# Tuning a minibinder against a bacterial cupin

The target is a bacterial cupin: MAKKIDSPSKVECVGNKPKIIQEYIGLVNSQTTDLSIAQMDSPGGWSEPGQRPEFDEYTLVLNGRLKVETEDEIIYVNKGEAIITYSGEWVRYSTPEKDGAQYVAVCMPAFRPETAHRDDPAVL

The starting minibinder is: SRNVGEMLEAAKEILKIEEGRRYLMNFLNVDSEEELRREFGKKLELIAKSDELTRRFVEAYRKFVEAGKKLYALEALIYEVFVLMKTAENLQ

In silico complex, binder last:
């Protein structure tokens, strides 16, 4: 039977600036473990620590531009573009440009703070 | 029960932390500490109806303390508190 999600849960994440995550599906809002779906509104100049997650992440950028740093390269993901980042690989996300970005992220399995494995917890 | 008392003490300690208040205010959609205490209190009452959820709250707080009360440990604690509040609502 289909389950309608009427509204997201607002969750705040780590970073140099406040960032609200709207979790529509996942451990908090729907008690879903197989995946999570969240919309992010990251302000201009936002950045977070790097991480080596235990989940695959699929990101679709709806507005603005997301900077994705890996061990090998820097990738910019523009409006209408997407990126896949894989479990066990280091990544760091930021929105350096003034207008920031809006994007949707799907994590498989569902996001947990404990599985993000962020770099040095004292940096931020 | 004994766990309810421990949960309420843990909740008071979380509310002493600026980041804890901010995370909870955003989740509960409230603009003031007065509203926060009232709305968080309502959720704690729902959690308290379940011995299992109350135990999970207390255990999550103990893990936060054991981790040295660092910011990333606070995020993990608060995430579990959010799960417990939503789970308790669904049991109504």
């Amino acid at each position: 039977m289909a389950k309608k999600i009427d509204s997201p849960s607002k969750v705040e994440c780590v970073g140099n600036k406040p960032k609200i995550i709207q979790e529509y599906i996942g451990l908090v809002n729907s008690q879903t473990t197989d995946l999570s779906i969240a919309q992010m509104d990251s302000p201009g100049g936002w950045s977070e620590p790097g991480q080596r997650p235990e989940f695959d992440e699929y990101t679709l950028v709806l507005n603005g531009r997301l900077k994705v740093e890996t061990e090998d390269e820097i990738i910019y993901v523009n409006k209408g573009e997407a990126i896949i980042t894989y479990s066990g690989e280091w990544v760091r996300y930021s929105t350096p440009e003034k207008d920031g970005a809006q994007y949707v992220a799907v994590c498989m399995p569902a996001f947990r703070p404990e599985t993000a494995h962020r770099d040095d917890p004292a940096v931020l | 029960s004994r766990n309810v008392g421990e949960m309420l003490e843990a909740a008071k300690e979380i509310l002493k932390i600026e980041e804890g208040r901010r995370y909870l205010m955003n989740f509960l959609n409230v603009d003031s500490e007065e509203e926060l205490r009232r709305e968080f209190g309502k959720k704690l009452e729902l959690i308290a109806k379940s011995d299992e959820l109350t135990r999970r709250f207390v255990e999550a707080y103990r893990k936060f303390v054991e981790a040295g009360k660092k910011l990333y440990a606070l995020e993990a604690l608060i995430y579990e508190v959010f799960v417990l509040m939503k789970t308790a609502e669904n049991l109504q």

All structures and binding effects described here come from prediction, not from measurement.

## The two helices facing the cupin

The first candidate carried F27Y and F82W, and its predicted binding was far below that of its parent, the starting design. Binder F27, on helix 2, had rested against target S9 and V28, while F82, on helix 5, covered target V11 and V28. Larger, more polar rings may fit poorly around these valines, but the model could not place the candidate reliably.

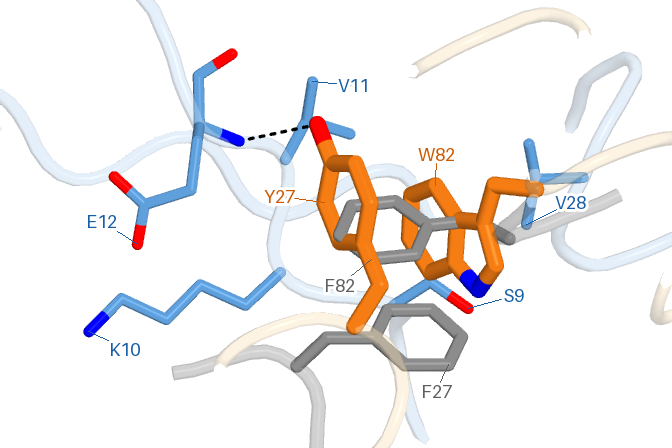
Binder mutations F27Y and F82W near target S9, V11 and V28, with old side chains gray, new ones orange and target residues blue. In every panel, a dashed line is a polar contact in that particular model; the text goes by what most predictions agree on, which may be fewer bonds.

Pairing F27V with F82Y also made binding much less likely, by the model. Valine shortened one side chain that had reached target V28, and tyrosine added a hydroxyl to the other. Either could disturb a nonpolar patch, though no dependable complex emerged to show how.

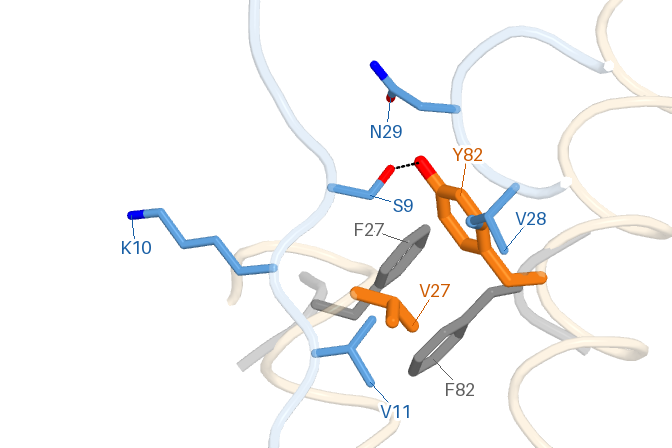
F27V and F82Y beside target S9, V11 and V28.

With N26T, Y72V and E80K, predicted binding was essentially unchanged, and the parent stayed. Binder T26 touched target K10 instead of E12 and I20, and V72 kept target P121 while losing V14 and R118. Binder K80 formed a new salt bridge to target E114, but binder N29 lost its hydrogen bond to K10. Gains and losses may have cancelled.

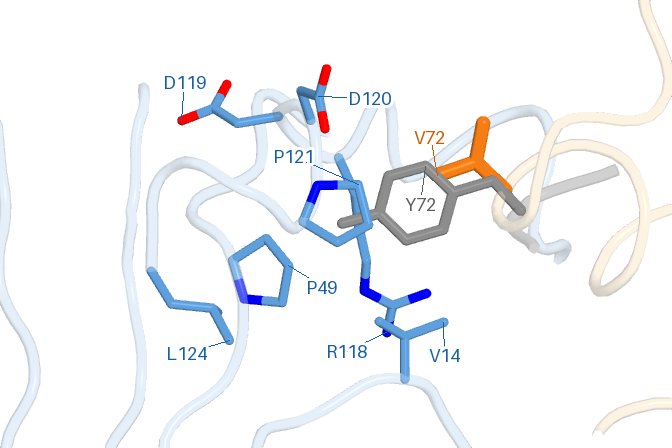
Y72V with target V14, R118 and P121.

N29L, Y79L and F82L together sharply reduced predicted binding, leaving no trustworthy pose. Binder Y79 had nestled among target V11, L27, V28, F111 and P113, hydrogen bonding to E23 and the F111 backbone. Leucine can make neither bond, nor replace the one from binder N29 to target K10. Position 82 lost its ring too, so the blame cannot be assigned.

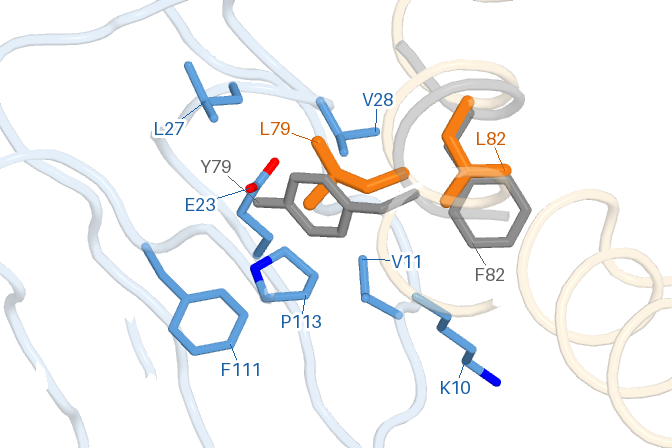
Y79L and F82L among target V11, E23, V28, F111 and P113.

The candidate with E19I, Y23W and V83I was more likely to bind, by the model, and became the parent. Binder W23 still lay against target E12, and I83 against target L27 and V28, where extra nonpolar bulk may have helped. Position 19 made no lasting contact before or after. Elsewhere, binder Y72 gained a hydrogen bond to the target D119 backbone, while N26 lost its bond to E12. No single mutation can take the credit.

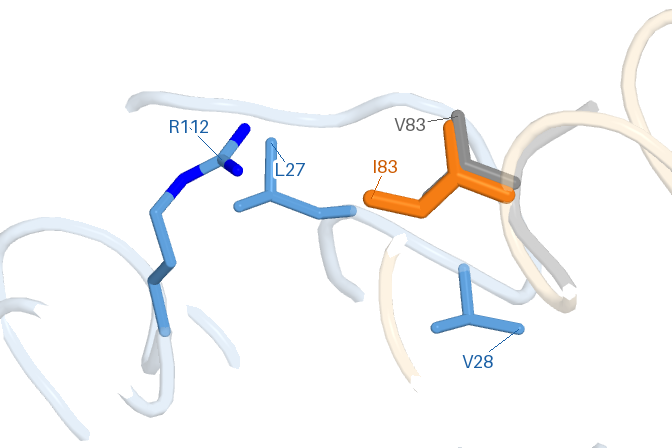
V83I next to target L27 and V28.

## Helix 5, from the valine patch to the R118 loop

Predicted binding fell steeply with N26D, Y79W and F82I. Binder D26 put a negative charge near target E12, a plausible source of repulsion. W79 retained the nonpolar neighbors and added target V11, but lost the hydrogen bond to E23. I82 touched target V28 without reaching V11, and binder N29 let go of K10.

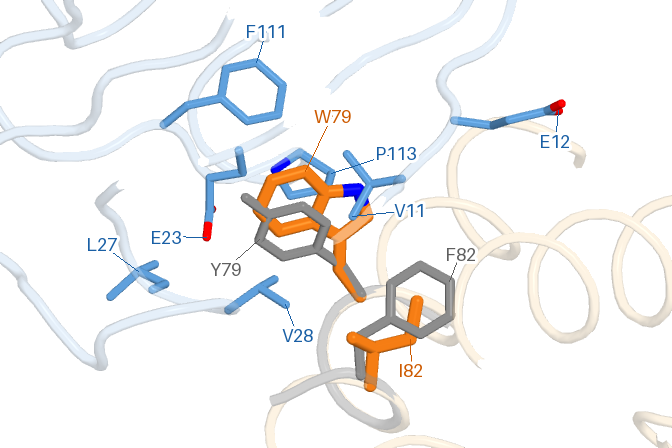
Y79W and F82I with target V11, E23, V28 and F111.

R22K, E75D and Y79W left predicted binding about level, so none was adopted. Binder K22 lost the salt bridge to target E12, while the shorter D75 preserved the one to R118. W79 again spread over target V11, V28, F111 and P113, this time trading the E23 hydrogen bond for one to the E12 backbone. Tryptophan could apparently serve here, which suggests that the previous drop involved its companion mutations.

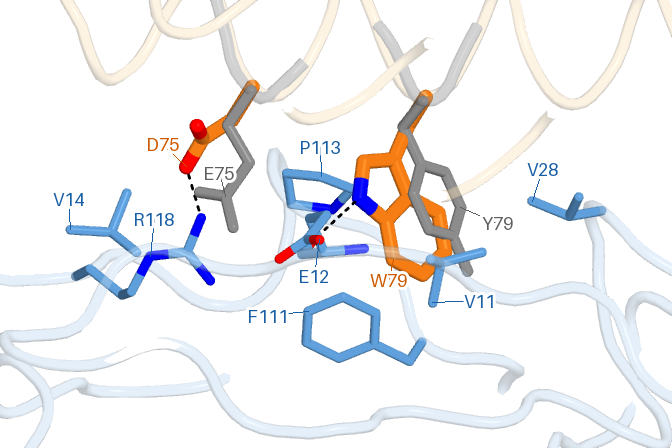
E75D and Y79W facing target E12, F111, P113 and R118.

Next came Y72N and F82M, which improved predicted binding and were carried forward in a new parent. Binder N72 gave up the ring's contact with target V14, but stayed against P121 and hydrogen bonded to the backbone of both R118 and D119, where tyrosine had bonded only to D119. A small amide seems well suited to this loop's exposed backbone. Flexible M82 maintained contact with target V11 and V28, and either mutation might account for the gain.

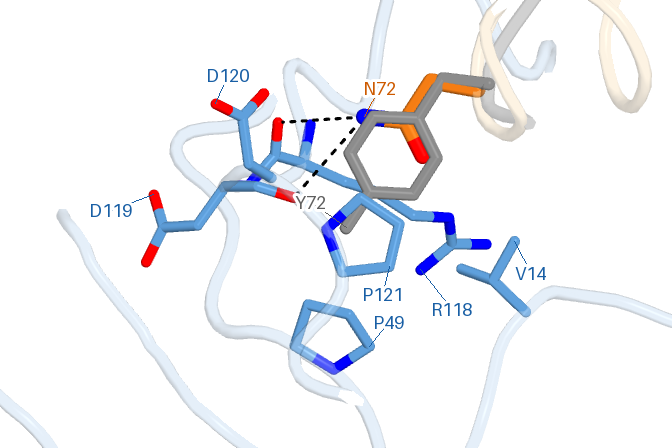
Y72N beside target R118, D119 and P121.

By the model, R22Y with Y79L was far less likely to bind. Binder Y22 made no stable contact where arginine had paired with target E12. L79 touched target E12, V28 and P113, but lost F111 and the hydrogen bond to E23. New contacts from binder W23 to target C13 evidently did not compensate, and leucine may be too small for the site at 79.

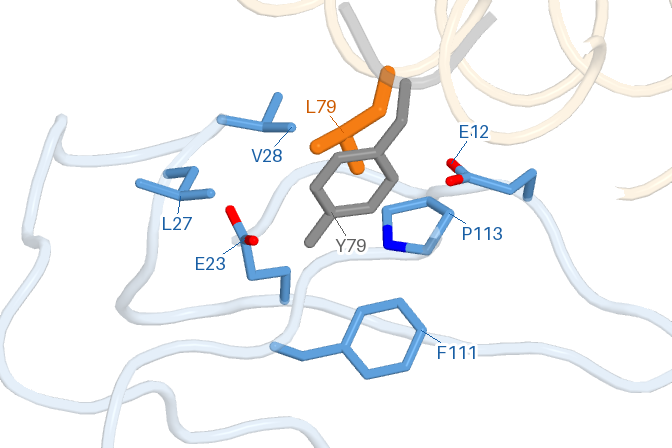
Y79L among target E12, E23, V28, F111 and P113.

## Helix 2 and the neighboring contacts

N26H, F27M and L71E brought a large reduction in predicted binding. Binder H26 settled against target K10 and I20, but M27 held only S9 and no longer reached V28. Binder E71 kept target V14 and lost P121, putting a charge where leucine had offered a nonpolar surface. The hydrogen bonds to target K10 and the D119 backbone also disappeared.

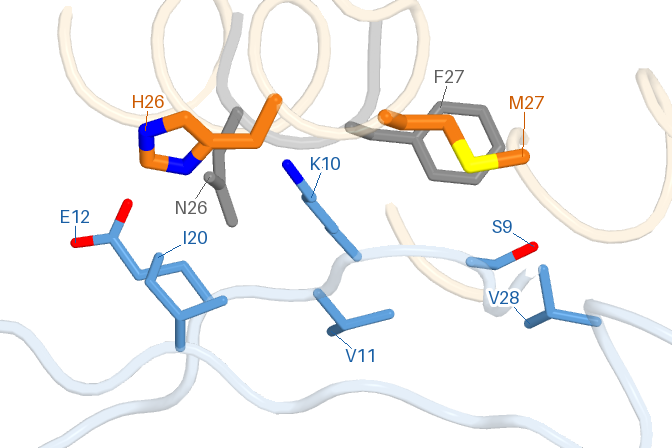
N26H and F27M near target S9, K10, I20 and V28.

The combination of W23R, N72V and T87I reduced predicted binding. Binder R23 lay against target E12 without forming a salt bridge, and the hydrogen bond that W23 made in this parent was gone. V72, with no polar side chain, lost the bonds to the target R118 and D119 backbone. Valine had been tolerated in place of tyrosine, but replacing asparagine may have cost more. Closer contact between binder I87 and target Q31 did not rescue the candidate.

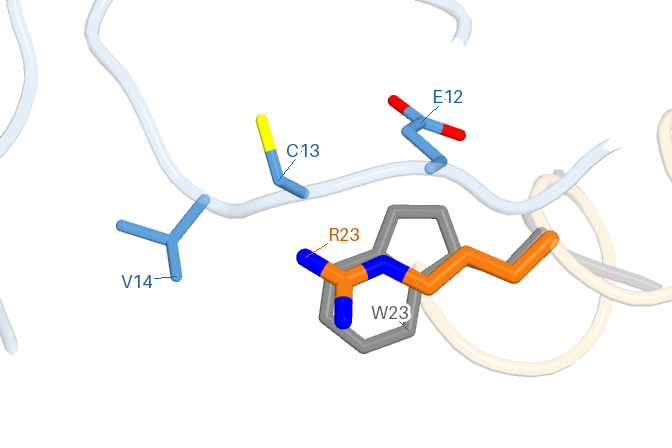
W23R alongside target E12, C13 and V14.

When W23R came with N72A and I83T, predicted binding was heavily reduced. Binder R23 again only leaned on target E12, and A72 had no persistent contact with the target. T83 retained target V28 but lost L27. The deeper fall could reflect the smaller residue at 72, the more polar one at 83, or both.

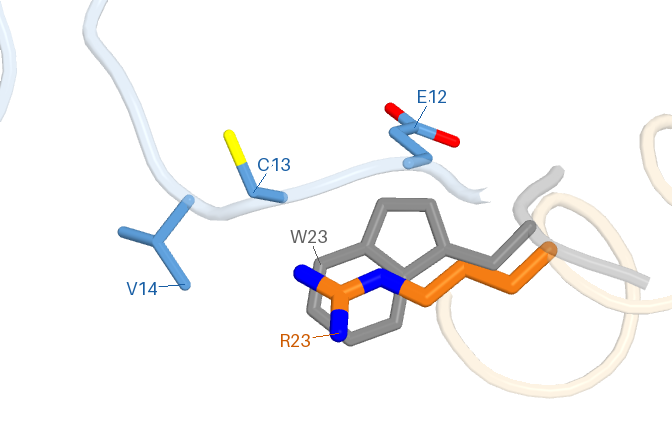
W23R with target E12 and C13.

## Along helix 5 and around P113

A candidate bearing E75Q, A76F and Y79K was much less likely to bind, by the model. Q75 removed the charge that paired with target R118, F76 added bulk where alanine met target E114, and K79 offered a charged chain to a largely nonpolar site. Each is a plausible problem, but the binder's placement was too uncertain to judge.

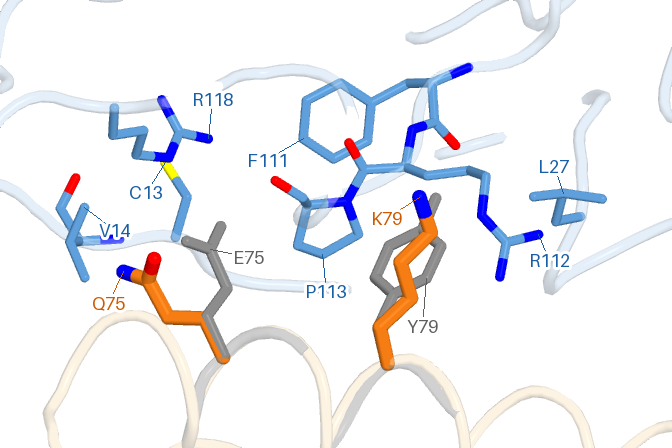
E75Q and Y79K, laid onto the parent's pose, near target F111, P113 and R118.

R22F, I83L and T87H lowered predicted binding substantially. Binder F22 lost the salt bridge to target E12, and H87 lost threonine's glancing touch on Q31. L83 reached target L27 but not V28, hinting that shape matters here as well as hydrophobicity. Since K22 had lost the same bridge in a neutral candidate, that loss alone may not explain the drop.

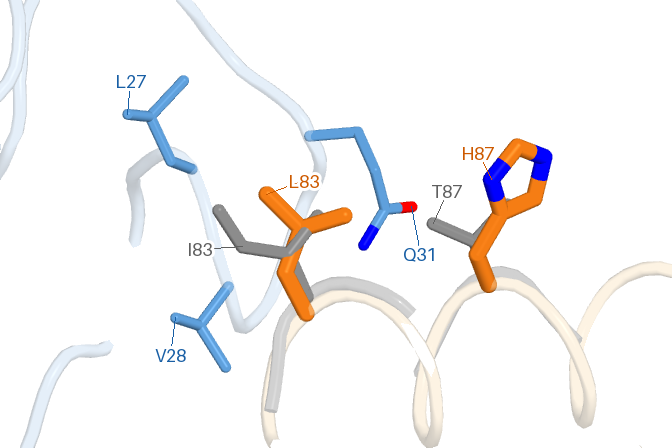
I83L and T87H by target L27, V28 and Q31.

For N29L, L71E and E75G, predicted binding was again greatly reduced. Binder L29 only grazed target K10, and E71 left both V14 and P121. G75 gave up the salt bridge to target R118 and the contact with C13, and glycine may also have loosened the helix. Nearby, binder N72 lost its hold on D119 and P121.

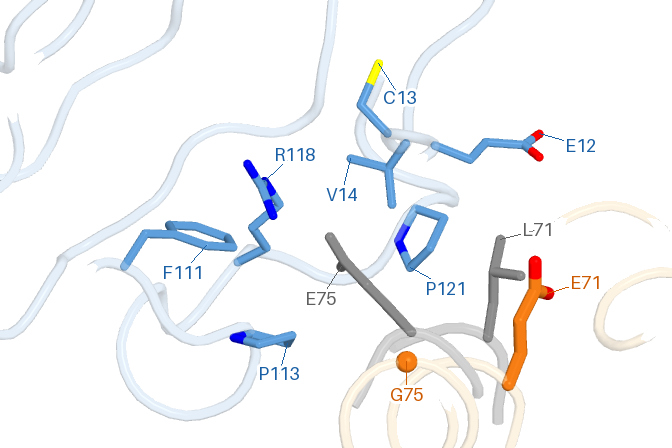
L71E and E75G opposite target C13, V14, R118 and P121.

The model rated N29Y, E75D and I83T less likely to bind. Binder Y29 rested on target K10 without the hydrogen bond. D75 kept target P113 and the R118 salt bridge but lost C13, while T83 touched L27 and lost V28. Aspartate had appeared in a neutral candidate, so the other mutations are the likelier causes.

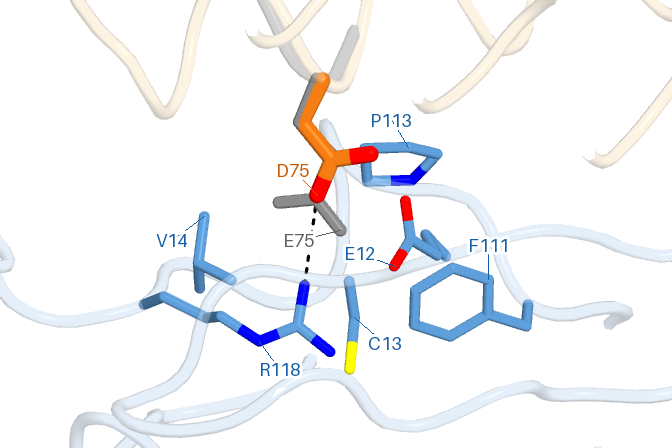
E75D near target C13, P113 and R118.

Predicted binding declined with R22H and A76K. Binder H22 made a hydrogen bond to target E12 in place of the salt bridge. K76 lay against target P113 and E114, yet formed no salt bridge with that glutamate. Binder N72 also lost its bond to the D119 backbone, perhaps because the longer side chain nudged the helix.

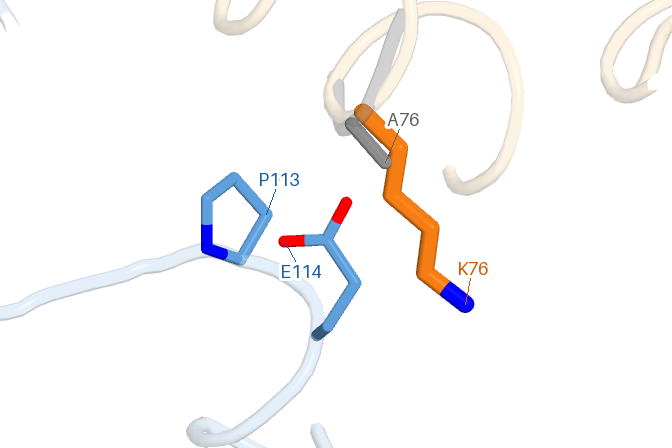
A76K against target P113 and E114.

N29S, E75P and I83V also made binding less likely, by the model. Binder S29 merely brushed target K10, while V83 preserved contact with L27 and V28. P75 still touched target P113 but could not pair with R118. Proline may have distorted the helix as well, since binder L71 came away from target V14 and P121.

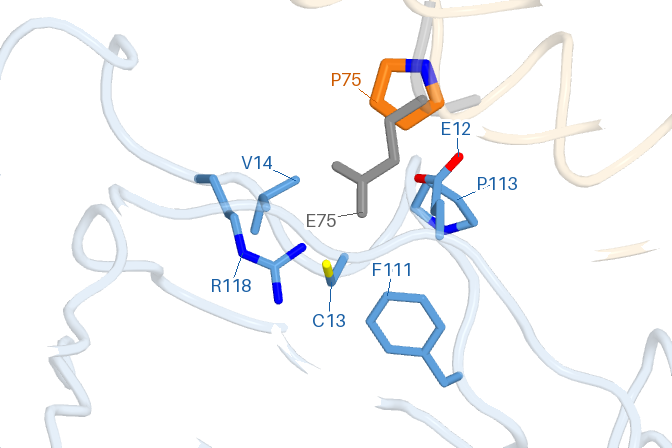
E75P with target V14, P113 and R118.

With F27A, A76H and I83S, predicted binding dropped a long way. Binder A27 lost target S9 and V28, S83 lost L27, and binder K86 slipped off V28. H76 gained a hydrogen bond to the target P113 backbone, but that apparently could not offset the thinner nonpolar contact.

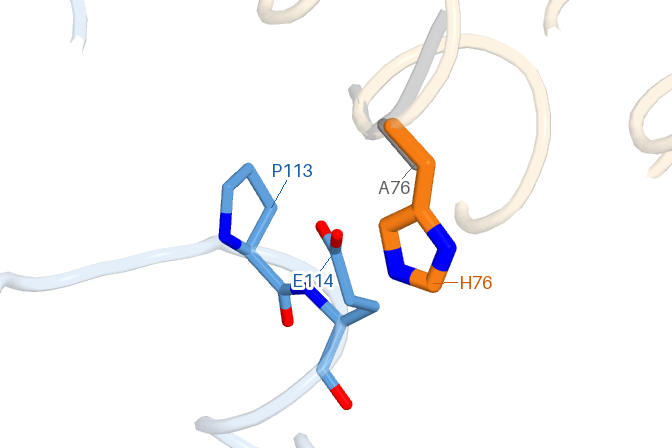
A76H beside target P113 and E114.

## The whole interface

The best design was the parent carrying E19I, Y23W, Y72N, F82M and V83I. It had a confidently modelled interface and, by the model, was far more likely to bind than the starting design.

Its sequence is: SRNVGEMLEAAKEILKIEIGRRWLMNFLNVDSEEELRREFGKKLELIAKSDELTRRFVEAYRKFVEAGKKLNALEALIYEVMILMKTAENLQ

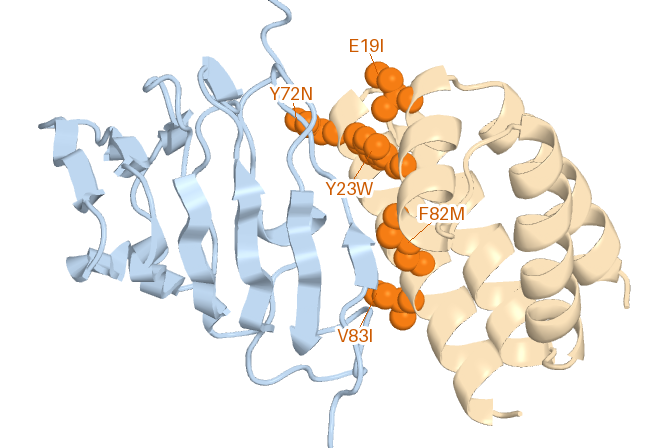
The final complex, with the target pale blue, the binder pale orange and side chains that differ from the start shown as orange spheres.

Because mutations always came in groups, preferences at single positions remain inferences. The predictions favor nonpolar cover for target V11, L27 and V28, supplied by binder F27, M82 and I83. Next to it, they favor a large aromatic at binder position 79, tyrosine or possibly tryptophan, that reaches target F111 and P113 and can donate a hydrogen bond.

Around this core, the model prefers an acid at binder position 75 for target R118, asparagine at 72 for the R118 and D119 backbone, and leucine at 71 for V14 and P121. Alanine fits at 76. On the other side, binder R22 and W23 engage target E12, and binder N29 bonds to target K10.

The predictions argue against shrinking binder position 27, putting leucine or lysine at 79, or making 83 polar. They also disfavor acids at 26 or 71, bulky residues at 76, and glycine or proline at 75. At 82, hydrophobicity alone did not appear sufficient: methionine was the only replacement for phenylalanine found in a candidate with improved predicted binding.